# Antibody Fv variants against Geobacillus FbpA

The starting design is an antibody Fv that sits across a partly helical, highly charged surface of the Fur-regulated basic protein FbpA from Geobacillus. Its heavy chain (HC) meets mostly polar side chains, while its light chain (LC) covers a loop and a neighbouring hydrophobic patch. Every structure and binding effect here comes from a computational prediction of the interface, and none has been measured.

Target: MMEGTKMGSLYRYFQKSEVEREMKRHNAIQQLRQMGINEFKGQRIDEFDYEELKWILAVERAKRDE

Starting design: VH: QVQLVQSGAEVKKPGASVKVSCKASGYAFTPYYIHWVRQAPGQGLEWMGYISGFSGETNYHQNFKDRVTMTRDTSISTAYMELSRLRSDDTAVYYCARPIEKYRRPGGFDPWGQGTTVTVSS VL: DIVMSQSPSSLSASVGDRVTITCKSSQSLYDIFKQKDALAWYQQKPGKSPKLLIYWASTLQSGVPDRFSGSGSGTDFTLTISSLQPEDFATYYCQQYLFGYTFGQGTKLEIK

Predicted structure:
Amino acid sequence: MMEGTKMGSLYRYFQKSEVEREMKRHNAIQQLRQMGINEFKGQRIDEFDYEELKWILAVERAKRDE
Amino acid sequence: QVQLVQSGAEVKKPGASVKVSCKASGYAFTPYYIHWVRQAPGQGLEWMGYISGFSGETNYHQNFKDRVTMTRDTSISTAYMELSRLRSDDTAVYYCARPIEKYRRPGGFDPWGQGTTVTVSS
Amino acid sequence: DIVMSQSPSSLSASVGDRVTITCKSSQSLYDIFKQKDALAWYQQKPGKSPKLLIYWASTLQSGVPDRFSGSGSGTDFTLTISSLQPEDFATYYCQQYLFGYTFGQGTKLEIK
Repeated sequence: MMEGTKMGSLYRYFQKSEVEREMKRHNAIQQLRQMGINEFKGQRIDEFDYEELKWILAVERAKRDE
Repeated sequence: QVQLVQSGAEVKKPGASVKVSCKASGYAFTPYYIHWVRQAPGQGLEWMGYISGFSGETNYHQNFKDRVTMTRDTSISTAYMELSRLRSDDTAVYYCARPIEKYRRPGGFDPWGQGTTVTVSS
Repeated sequence: DIVMSQSPSSLSASVGDRVTITCKSSQSLYDIFKQKDALAWYQQKPGKSPKLLIYWASTLQSGVPDRFSGSGSGTDFTLTISSLQPEDFATYYCQQYLFGYTFGQGTKLEIK
């Protein structure tokens, strides 16, 4: 749970676009965890950047949609 | 300019705990993970774990998971490592280190802290 | 766990020599997203913190002299110092960062 003051502090320490990317990365990680996925090819999912996580998420969703 | 500055040397008795601090400066703290690595006298480097600057999420090496706690305080750009139930073979220099890449934890650690000597003796 | 084995454990060399140090991993270190091997090299002098030399197997860190180079792929990696200088006498470590974080046992380079 994030408070308004903590969100403001994070924006101060990051460029706005970098904070937004990290939030998207965190969201992608949580979506994979909700699917029961904690690793991809032997690496923990929190090891990947946002672009890699988008690809992993697409792959894992495609498996479940068949 | 980019640097990690650690707390000073500690002398502890077996069974005690130690908490080492690692203060970052010259860069934005929260996009980066902080890793902890130790080195016993005359020995190699041993990875202990990491903490995310952004979320505070941790990953501990199996050898330490029952005794180590890593935390951080983003308001002062500082990471902490606490090791409990100290033994004589925990005598080592403890380093914090930052990966060169944001929002990931791959190797290529630069910078390293200066090291904190922890001596555990009766 | 991945095992990282360095060779030799120690060596003696003279200023001006070409020196090679090898590092072997028990598994491939190739990262499919980065399309590079997740392997770093460090230099450490007594009483000092490790200093990053090479990352992603062959990328030279900023500020590191170009007499240092890294090569290899998969499981076999080499650090080369093309012309040894007096300040290069140190212990060298490899590190994998694909599956956890593991350092080699180190290679001590001494002046002959």

Numbering runs sequentially along each chain and follows no antibody scheme. Binder residues are marked HC or LC, and unmarked residues belong to the target.

The HC loops reach the helical stretch around Glu18, Glu22 and Arg25, as well as the acidic group of Asp46, Glu47, Asp49 and Glu52. The LC lies against Phe40 to Gln43 and extends to Trp55 and Ile56. Each trial makes one substitution in the baseline, meaning the best design so far.

## Trial 1: HC arginine 104 to threonine

Changing HC arginine 104 to threonine reduces predicted binding. In CDR-H3, the arginine lies against Asp49 and forms a salt bridge with Glu52. Threonine is short and neutral, so it probably cannot serve this acidic patch, although the variant's placement is too uncertain to show its contacts.

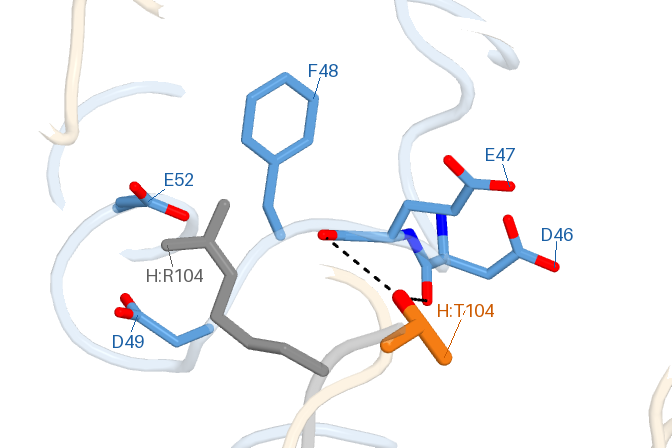
HC arginine 104 (gray) to threonine (orange), with target residues Asp46, Glu47, Phe48, Asp49 and Glu52 in blue. In every panel, a dashed line is a polar contact in that particular model; the discussion ignores those that don't recur across predictions.

## Trial 2: HC tyrosine 33 to glutamine

HC tyrosine 33 to glutamine comes out behind in the prediction. This CDR-H1 tyrosine hydrogen bonds to Arg25 and to the backbone of Asp46. Glutamine can also form hydrogen bonds, but may lack the ring's reach and rigidity. There is no reliable model of the variant complex to confirm this.

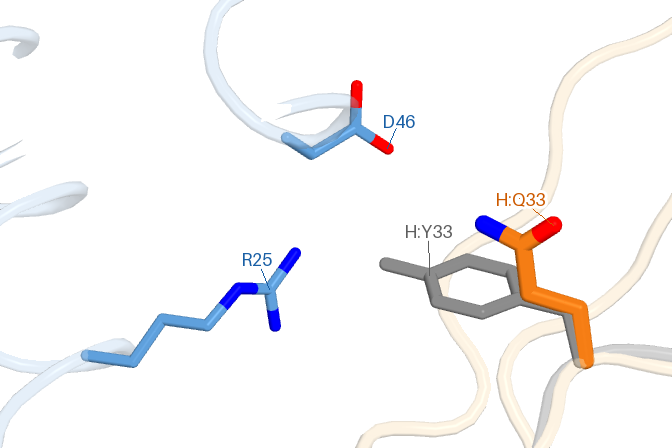
HC tyrosine 33 to glutamine near Arg25 and Asp46, with the variant laid onto the baseline pose.

## Trial 3: LC aspartate 31 to glutamate

With LC aspartate 31 changed to glutamate, the Fv is predicted to bind more weakly. The aspartate, in CDR-L1, only grazes Gln43. Glutamate keeps the charge and adds a methylene, which suggests that length matters here. The variant cannot be placed with confidence, so the cause stays open.

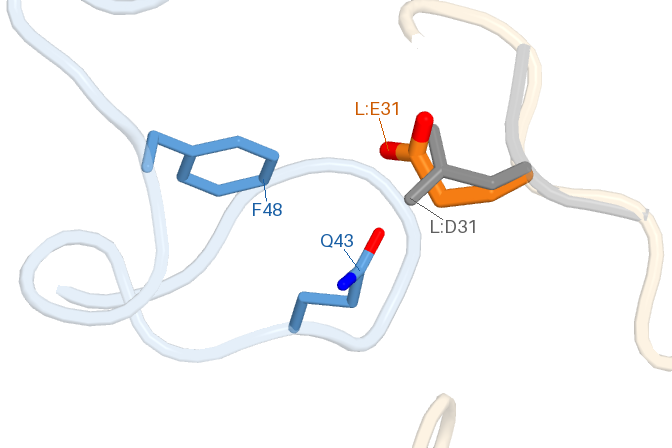
LC aspartate 31 to glutamate, superimposed on the baseline pose beside Gln43 and Phe48.

## Trial 4: HC threonine 30 to leucine

Predicted binding is improved by changing HC threonine 30 to leucine. Threonine makes no consistent target contact from this CDR-H1 position, whereas leucine just reaches Val19, a suitable partner for a nonpolar side chain.

Elsewhere, salt bridges appear from HC Arg105 to Glu52 and from LC Lys34 to Asp49, while LC Asp31 comes near the like charge of Glu52. The benefit may therefore owe as much to a shift in seating as to the light touch on Val19. HC Leu30 is carried forward.

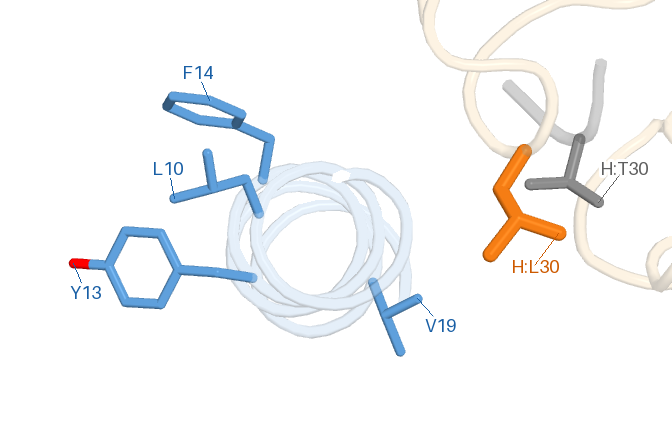
HC threonine 30 to leucine, shown with Leu10, Tyr13, Phe14 and Val19.

## Trial 5: HC proline 106 to arginine

HC proline 106 to arginine falls behind the new baseline in the prediction. The proline has no persistent contact with the target, and the variant yields no trustworthy pose. Although a positive charge could suit the acidic surface nearby, the change removes a backbone constraint that may help shape CDR-H3.

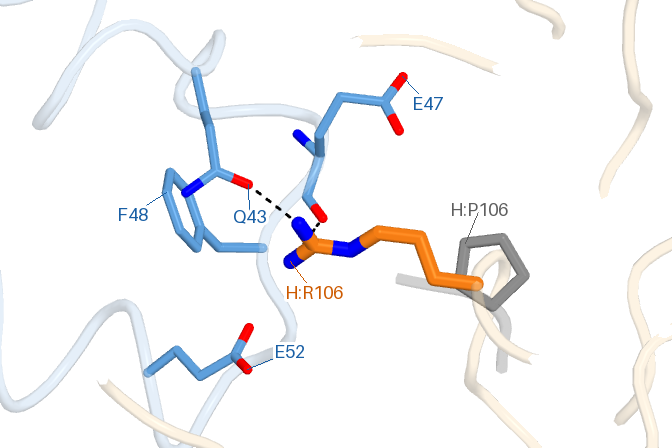
HC proline 106 to arginine, with Gln43, Glu47, Phe48 and Glu52.

## Trial 6: LC phenylalanine 33 to histidine

Changing LC phenylalanine 33 to histidine sharply reduces predicted binding. From CDR-L1, the phenyl ring nestles among Phe40, Phe48, Glu52, Trp55 and Ile56, a largely hydrophobic patch. The smaller, more polar histidine probably fills this space poorly and costs more to remove from water. Its own contacts cannot be assigned reliably.

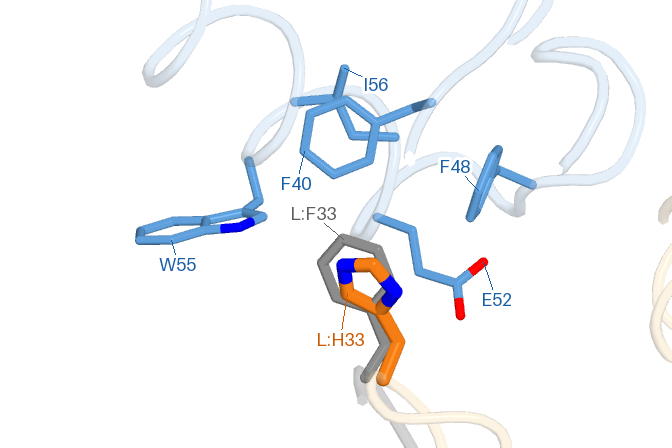
LC phenylalanine 33 to histidine, with Phe40, Phe48, Glu52, Trp55 and Ile56.

## Trial 7: HC proline 31 to isoleucine

HC proline 31 to isoleucine comes out far ahead in the prediction. Old and new side chains alike rest against Glu18, and elsewhere HC Tyr50 gains a hydrogen bond to Arg44. Isoleucine offers more nonpolar surface and frees the backbone from the proline ring, which may let CDR-H1 settle better against the helix. The modest contact changes do not fully explain so large an effect. HC Ile31 joins HC Leu30 in the baseline.

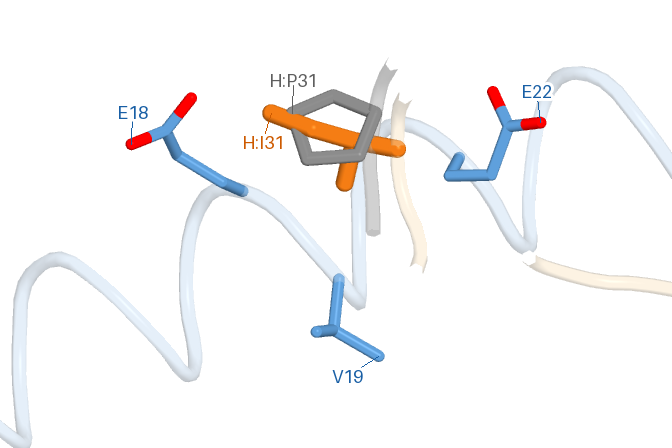
HC proline 31 to isoleucine, beside Glu18, Val19 and Glu22.

## Trial 8: LC aspartate 31 to asparagine

The variant taking LC aspartate 31 to asparagine is predicted to bind much more weakly. Either residue merely brushes Gln43, and HC Ile31 even gains packing against Val19, so the contacts do not account for the drop. Glutamate keeps the charge and asparagine keeps the size, yet each loses ground. A short carboxylate may be needed to organize CDR-L1.

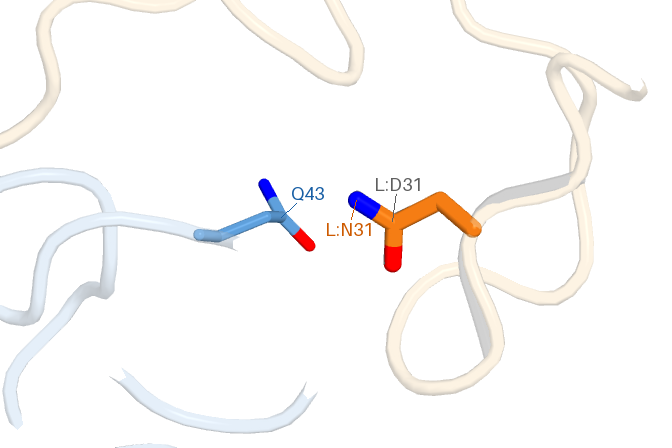
LC aspartate 31 to asparagine, next to Gln43.

## Trial 9: LC lysine 34 to serine

Predicted binding is reduced when LC lysine 34 changes to serine. The lysine extends from CDR-L1 to form a salt bridge with Asp49, while serine makes no lasting target contact. Losing that charge pair is the likely cost, and new packing of HC Ile31 against Val19 does not make up for it.

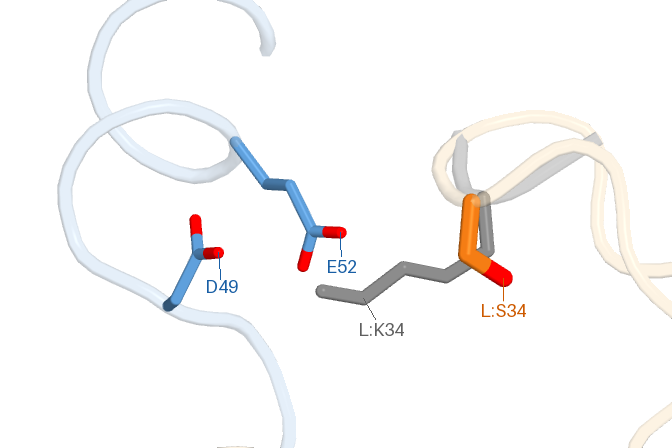
LC lysine 34 to serine, with Asp49 and Glu52.

## Trial 10: HC tyrosine 50 to methionine

HC tyrosine 50 to methionine comes out behind in the prediction. The CDR-H2 tyrosine hydrogen bonds to Arg44 and Asp46 and presses against the latter. Methionine keeps only a glancing contact with Asp46. The backbone hydrogen bond from HC Thr58 to Arg44 also disappears, though HC Leu30 now packs against Val19. A flexible side chain with no hydroxyl seems unable to sustain this polar network.

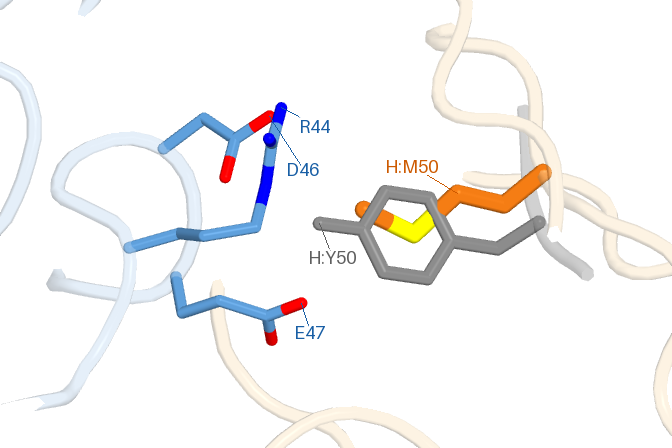
HC tyrosine 50 to methionine, with Arg44, Asp46 and Glu47.

## Trial 11: LC threonine 59 to serine

Changing LC threonine 59 to serine leaves predicted binding essentially unchanged. Neither residue engages the target from this CDR-L2 position, so losing a methyl group plausibly matters little. HC Leu30 gains packing against Val19 without evident benefit, and the baseline keeps threonine.

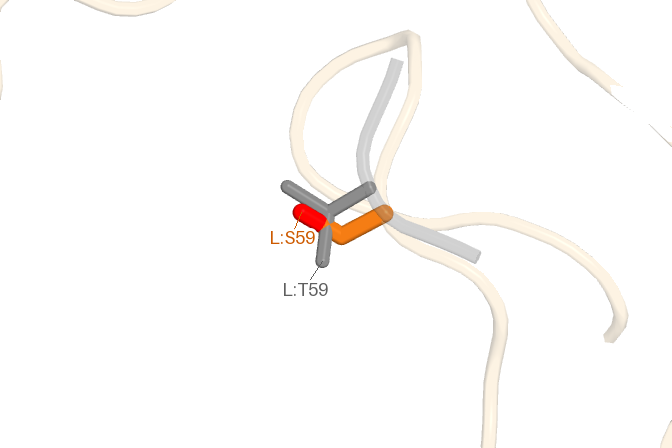
LC threonine 59 to serine, with no target residue close enough to be drawn.

## Trial 12: HC tyrosine 33 to aspartate

With HC tyrosine 33 changed to aspartate, the design is predicted to bind more weakly. The hydrogen bonds to Arg25 and the Asp46 backbone vanish with nothing steady in their place, and HC Tyr50 stops packing against Asp46. Aspartate could in principle pair with Arg25, but appears too short. Together with the glutamine result, this suggests that polarity without the tyrosine's reach is not enough.

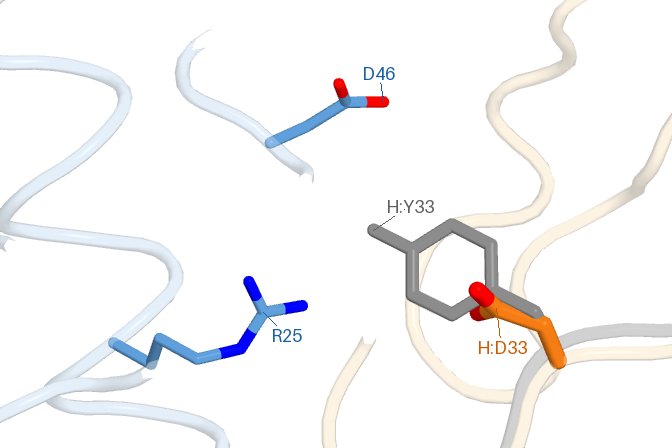
HC tyrosine 33 to aspartate, shown with Arg25 and Asp46.

## Trial 13: LC leucine 98 to asparagine

LC leucine 98 to asparagine reduces predicted binding. The backbone at this CDR-L3 position keeps its hydrogen bond to Gln43, and asparagine adds a side-chain bond to the same residue. HC Ile31 gains packing against Val19 and HC Arg104 against Glu47, but LC Phe99 loses its packing against Gly42. A new hydrogen bond often only replaces one made with water, and here it may not repay a poorer fit against the target loop.

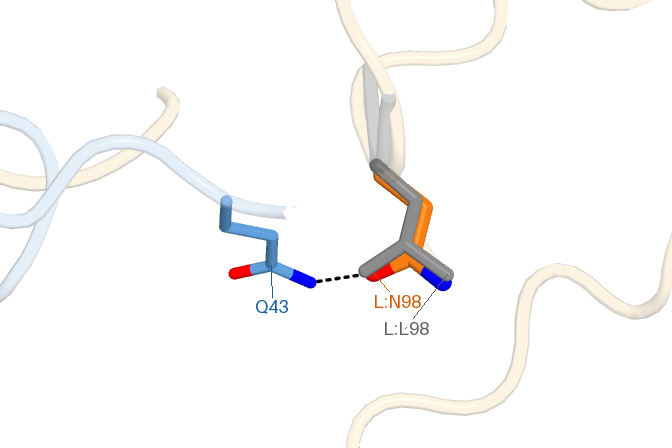
LC leucine 98 to asparagine, beside Gln43.

## Trial 14: HC phenylalanine 54 to tyrosine

HC phenylalanine 54 to tyrosine comes out about level in the prediction. Either ring lies across Glu22, Met23 and His26 from CDR-H2, and the added hydroxyl finds no hydrogen-bond partner on the target. The shared aromatic surface appears to do the work. HC Leu30 and HC Ile31 gain packing against Val19, but the substitution is not kept.

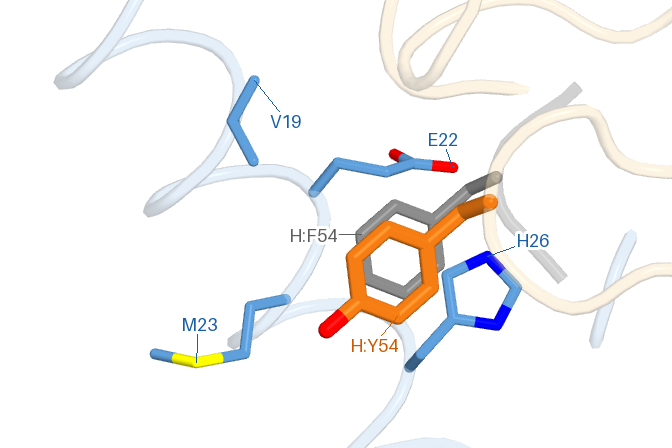
HC phenylalanine 54 to tyrosine, with Val19, Glu22, Met23 and His26.

## Trial 15: HC tyrosine 50 to leucine

Predicted binding is greatly reduced by changing HC tyrosine 50 to leucine. Leucine retains none of the tyrosine's contacts with Arg44 and Asp46, and HC Thr58 again loses its backbone bond to Arg44. Added packing of HC Ile31 against Val19 does not compensate. Leucine is shorter than methionine, which still skims Asp46, and that may explain the larger penalty.

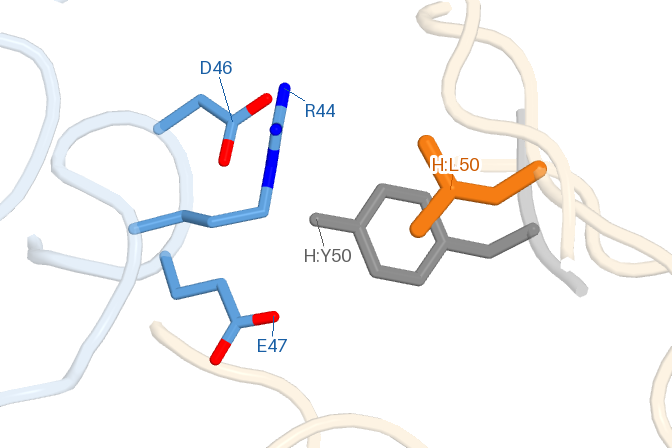
HC tyrosine 50 to leucine, shown with Arg44, Asp46 and Glu47.

## Trial 16: HC serine 55 to glycine

Predicted binding is about the same after HC serine 55 changes to glycine. The CDR-H2 serine has only a marginal contact with His26 and glycine has no stable one, so little seems to be at stake. HC Leu30 picks up packing against Val19. Serine stays in the baseline.

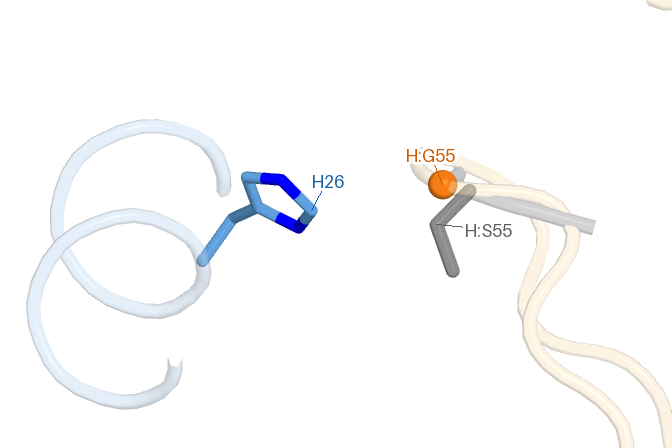
HC serine 55 to glycine, near His26.

## Trial 17: HC glutamate 57 to methionine

HC glutamate 57 to methionine leaves predicted binding effectively unchanged. The CDR-H2 glutamate forms a salt bridge with Arg33 but also sits near the negative charge of Asp46. Methionine gives up the attraction and the repulsion and packs against Asp46, so the effects may cancel. HC Leu30 and HC Ile31 also gain packing against Val19. The baseline retains glutamate.

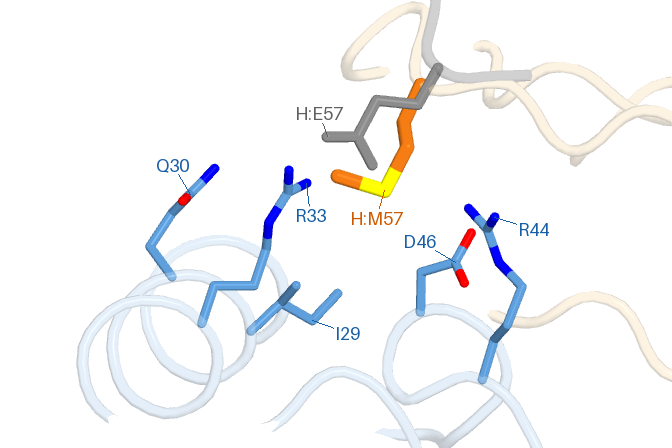
HC glutamate 57 to methionine, with Ile29, Gln30, Arg33, Arg44 and Asp46.

## Trial 18: HC arginine 105 to proline

With HC arginine 105 changed to proline, the Fv is predicted to bind more tightly. In the current baseline, this CDR-H3 arginine lies against Glu47 without the salt bridges it forms in earlier designs. Proline fits against Asp46 as well as Glu47, and may stiffen the loop in a useful shape.

HC Leu30 and HC Ile31 gain packing against Val19, although that also happens in variants with no predicted benefit. The improvement comes despite the loss of hydrogen bonds from HC Tyr33 to the Asp46 backbone and from HC Tyr50 to Arg44. HC Pro105 is kept.

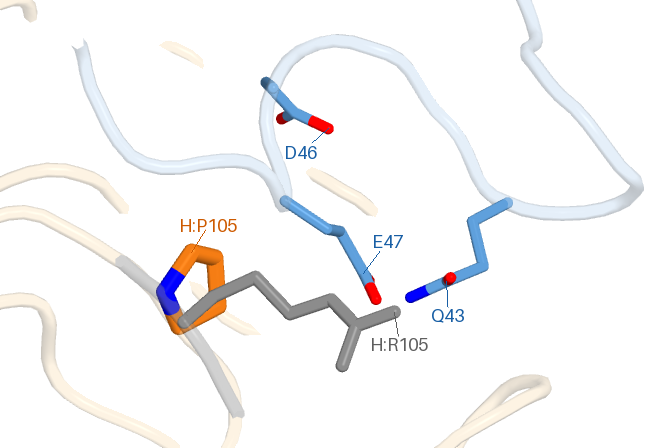
HC arginine 105 to proline, with Gln43, Asp46 and Glu47.

## The design with HC Leu30, HC Ile31 and HC Pro105

The highest-ranked variant combines HC threonine 30 to leucine, HC proline 31 to isoleucine and HC arginine 105 to proline with an unaltered LC. It comes out far ahead of the start in the prediction, and its interface is modelled with confidence.

Final design: VH: QVQLVQSGAEVKKPGASVKVSCKASGYAFLIYYIHWVRQAPGQGLEWMGYISGFSGETNYHQNFKDRVTMTRDTSISTAYMELSRLRSDDTAVYYCARPIEKYRPPGGFDPWGQGTTVTVSS VL: DIVMSQSPSSLSASVGDRVTITCKSSQSLYDIFKQKDALAWYQQKPGKSPKLLIYWASTLQSGVPDRFSGSGSGTDFTLTISSLQPEDFATYYCQQYLFGYTFGQGTKLEIK

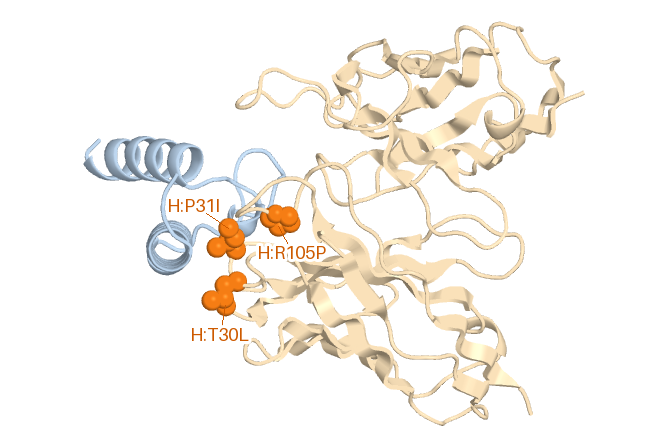
The whole final complex, with the target in pale blue, the binder in pale orange and the side chains that differ from the start as orange spheres.

## What the predictions favor against FbpA

Along the helix from Glu18 to His26, the predictions favor nonpolar packing. Aliphatic side chains at HC 30 and HC 31 meet Val19, and either phenylalanine or tyrosine serves at HC 54. Tyrosine is preferred at HC 33, where it bonds to Arg25, and at HC 50, where it bonds to Asp46 and Glu47 in the final model. The hydrophobic patch around Phe40, Phe48 and Trp55 is best served by a nonpolar ring at LC 33.

Near Asp49 and Glu52, long basic side chains are favored at HC 104 and LC 34. Beside Asp46 and Glu47, however, proline ranks above arginine at HC 105 and HC 106, so loop shape and close fit may count for more there than charge.

The predictions argue against shorter polar residues at HC 33, aliphatic ones at HC 50, and more polar replacements for LC Phe33 or LC Leu98. They also favor leaving LC Asp31 alone, since even its closest chemical relatives reduce predicted binding despite how little it touches the target.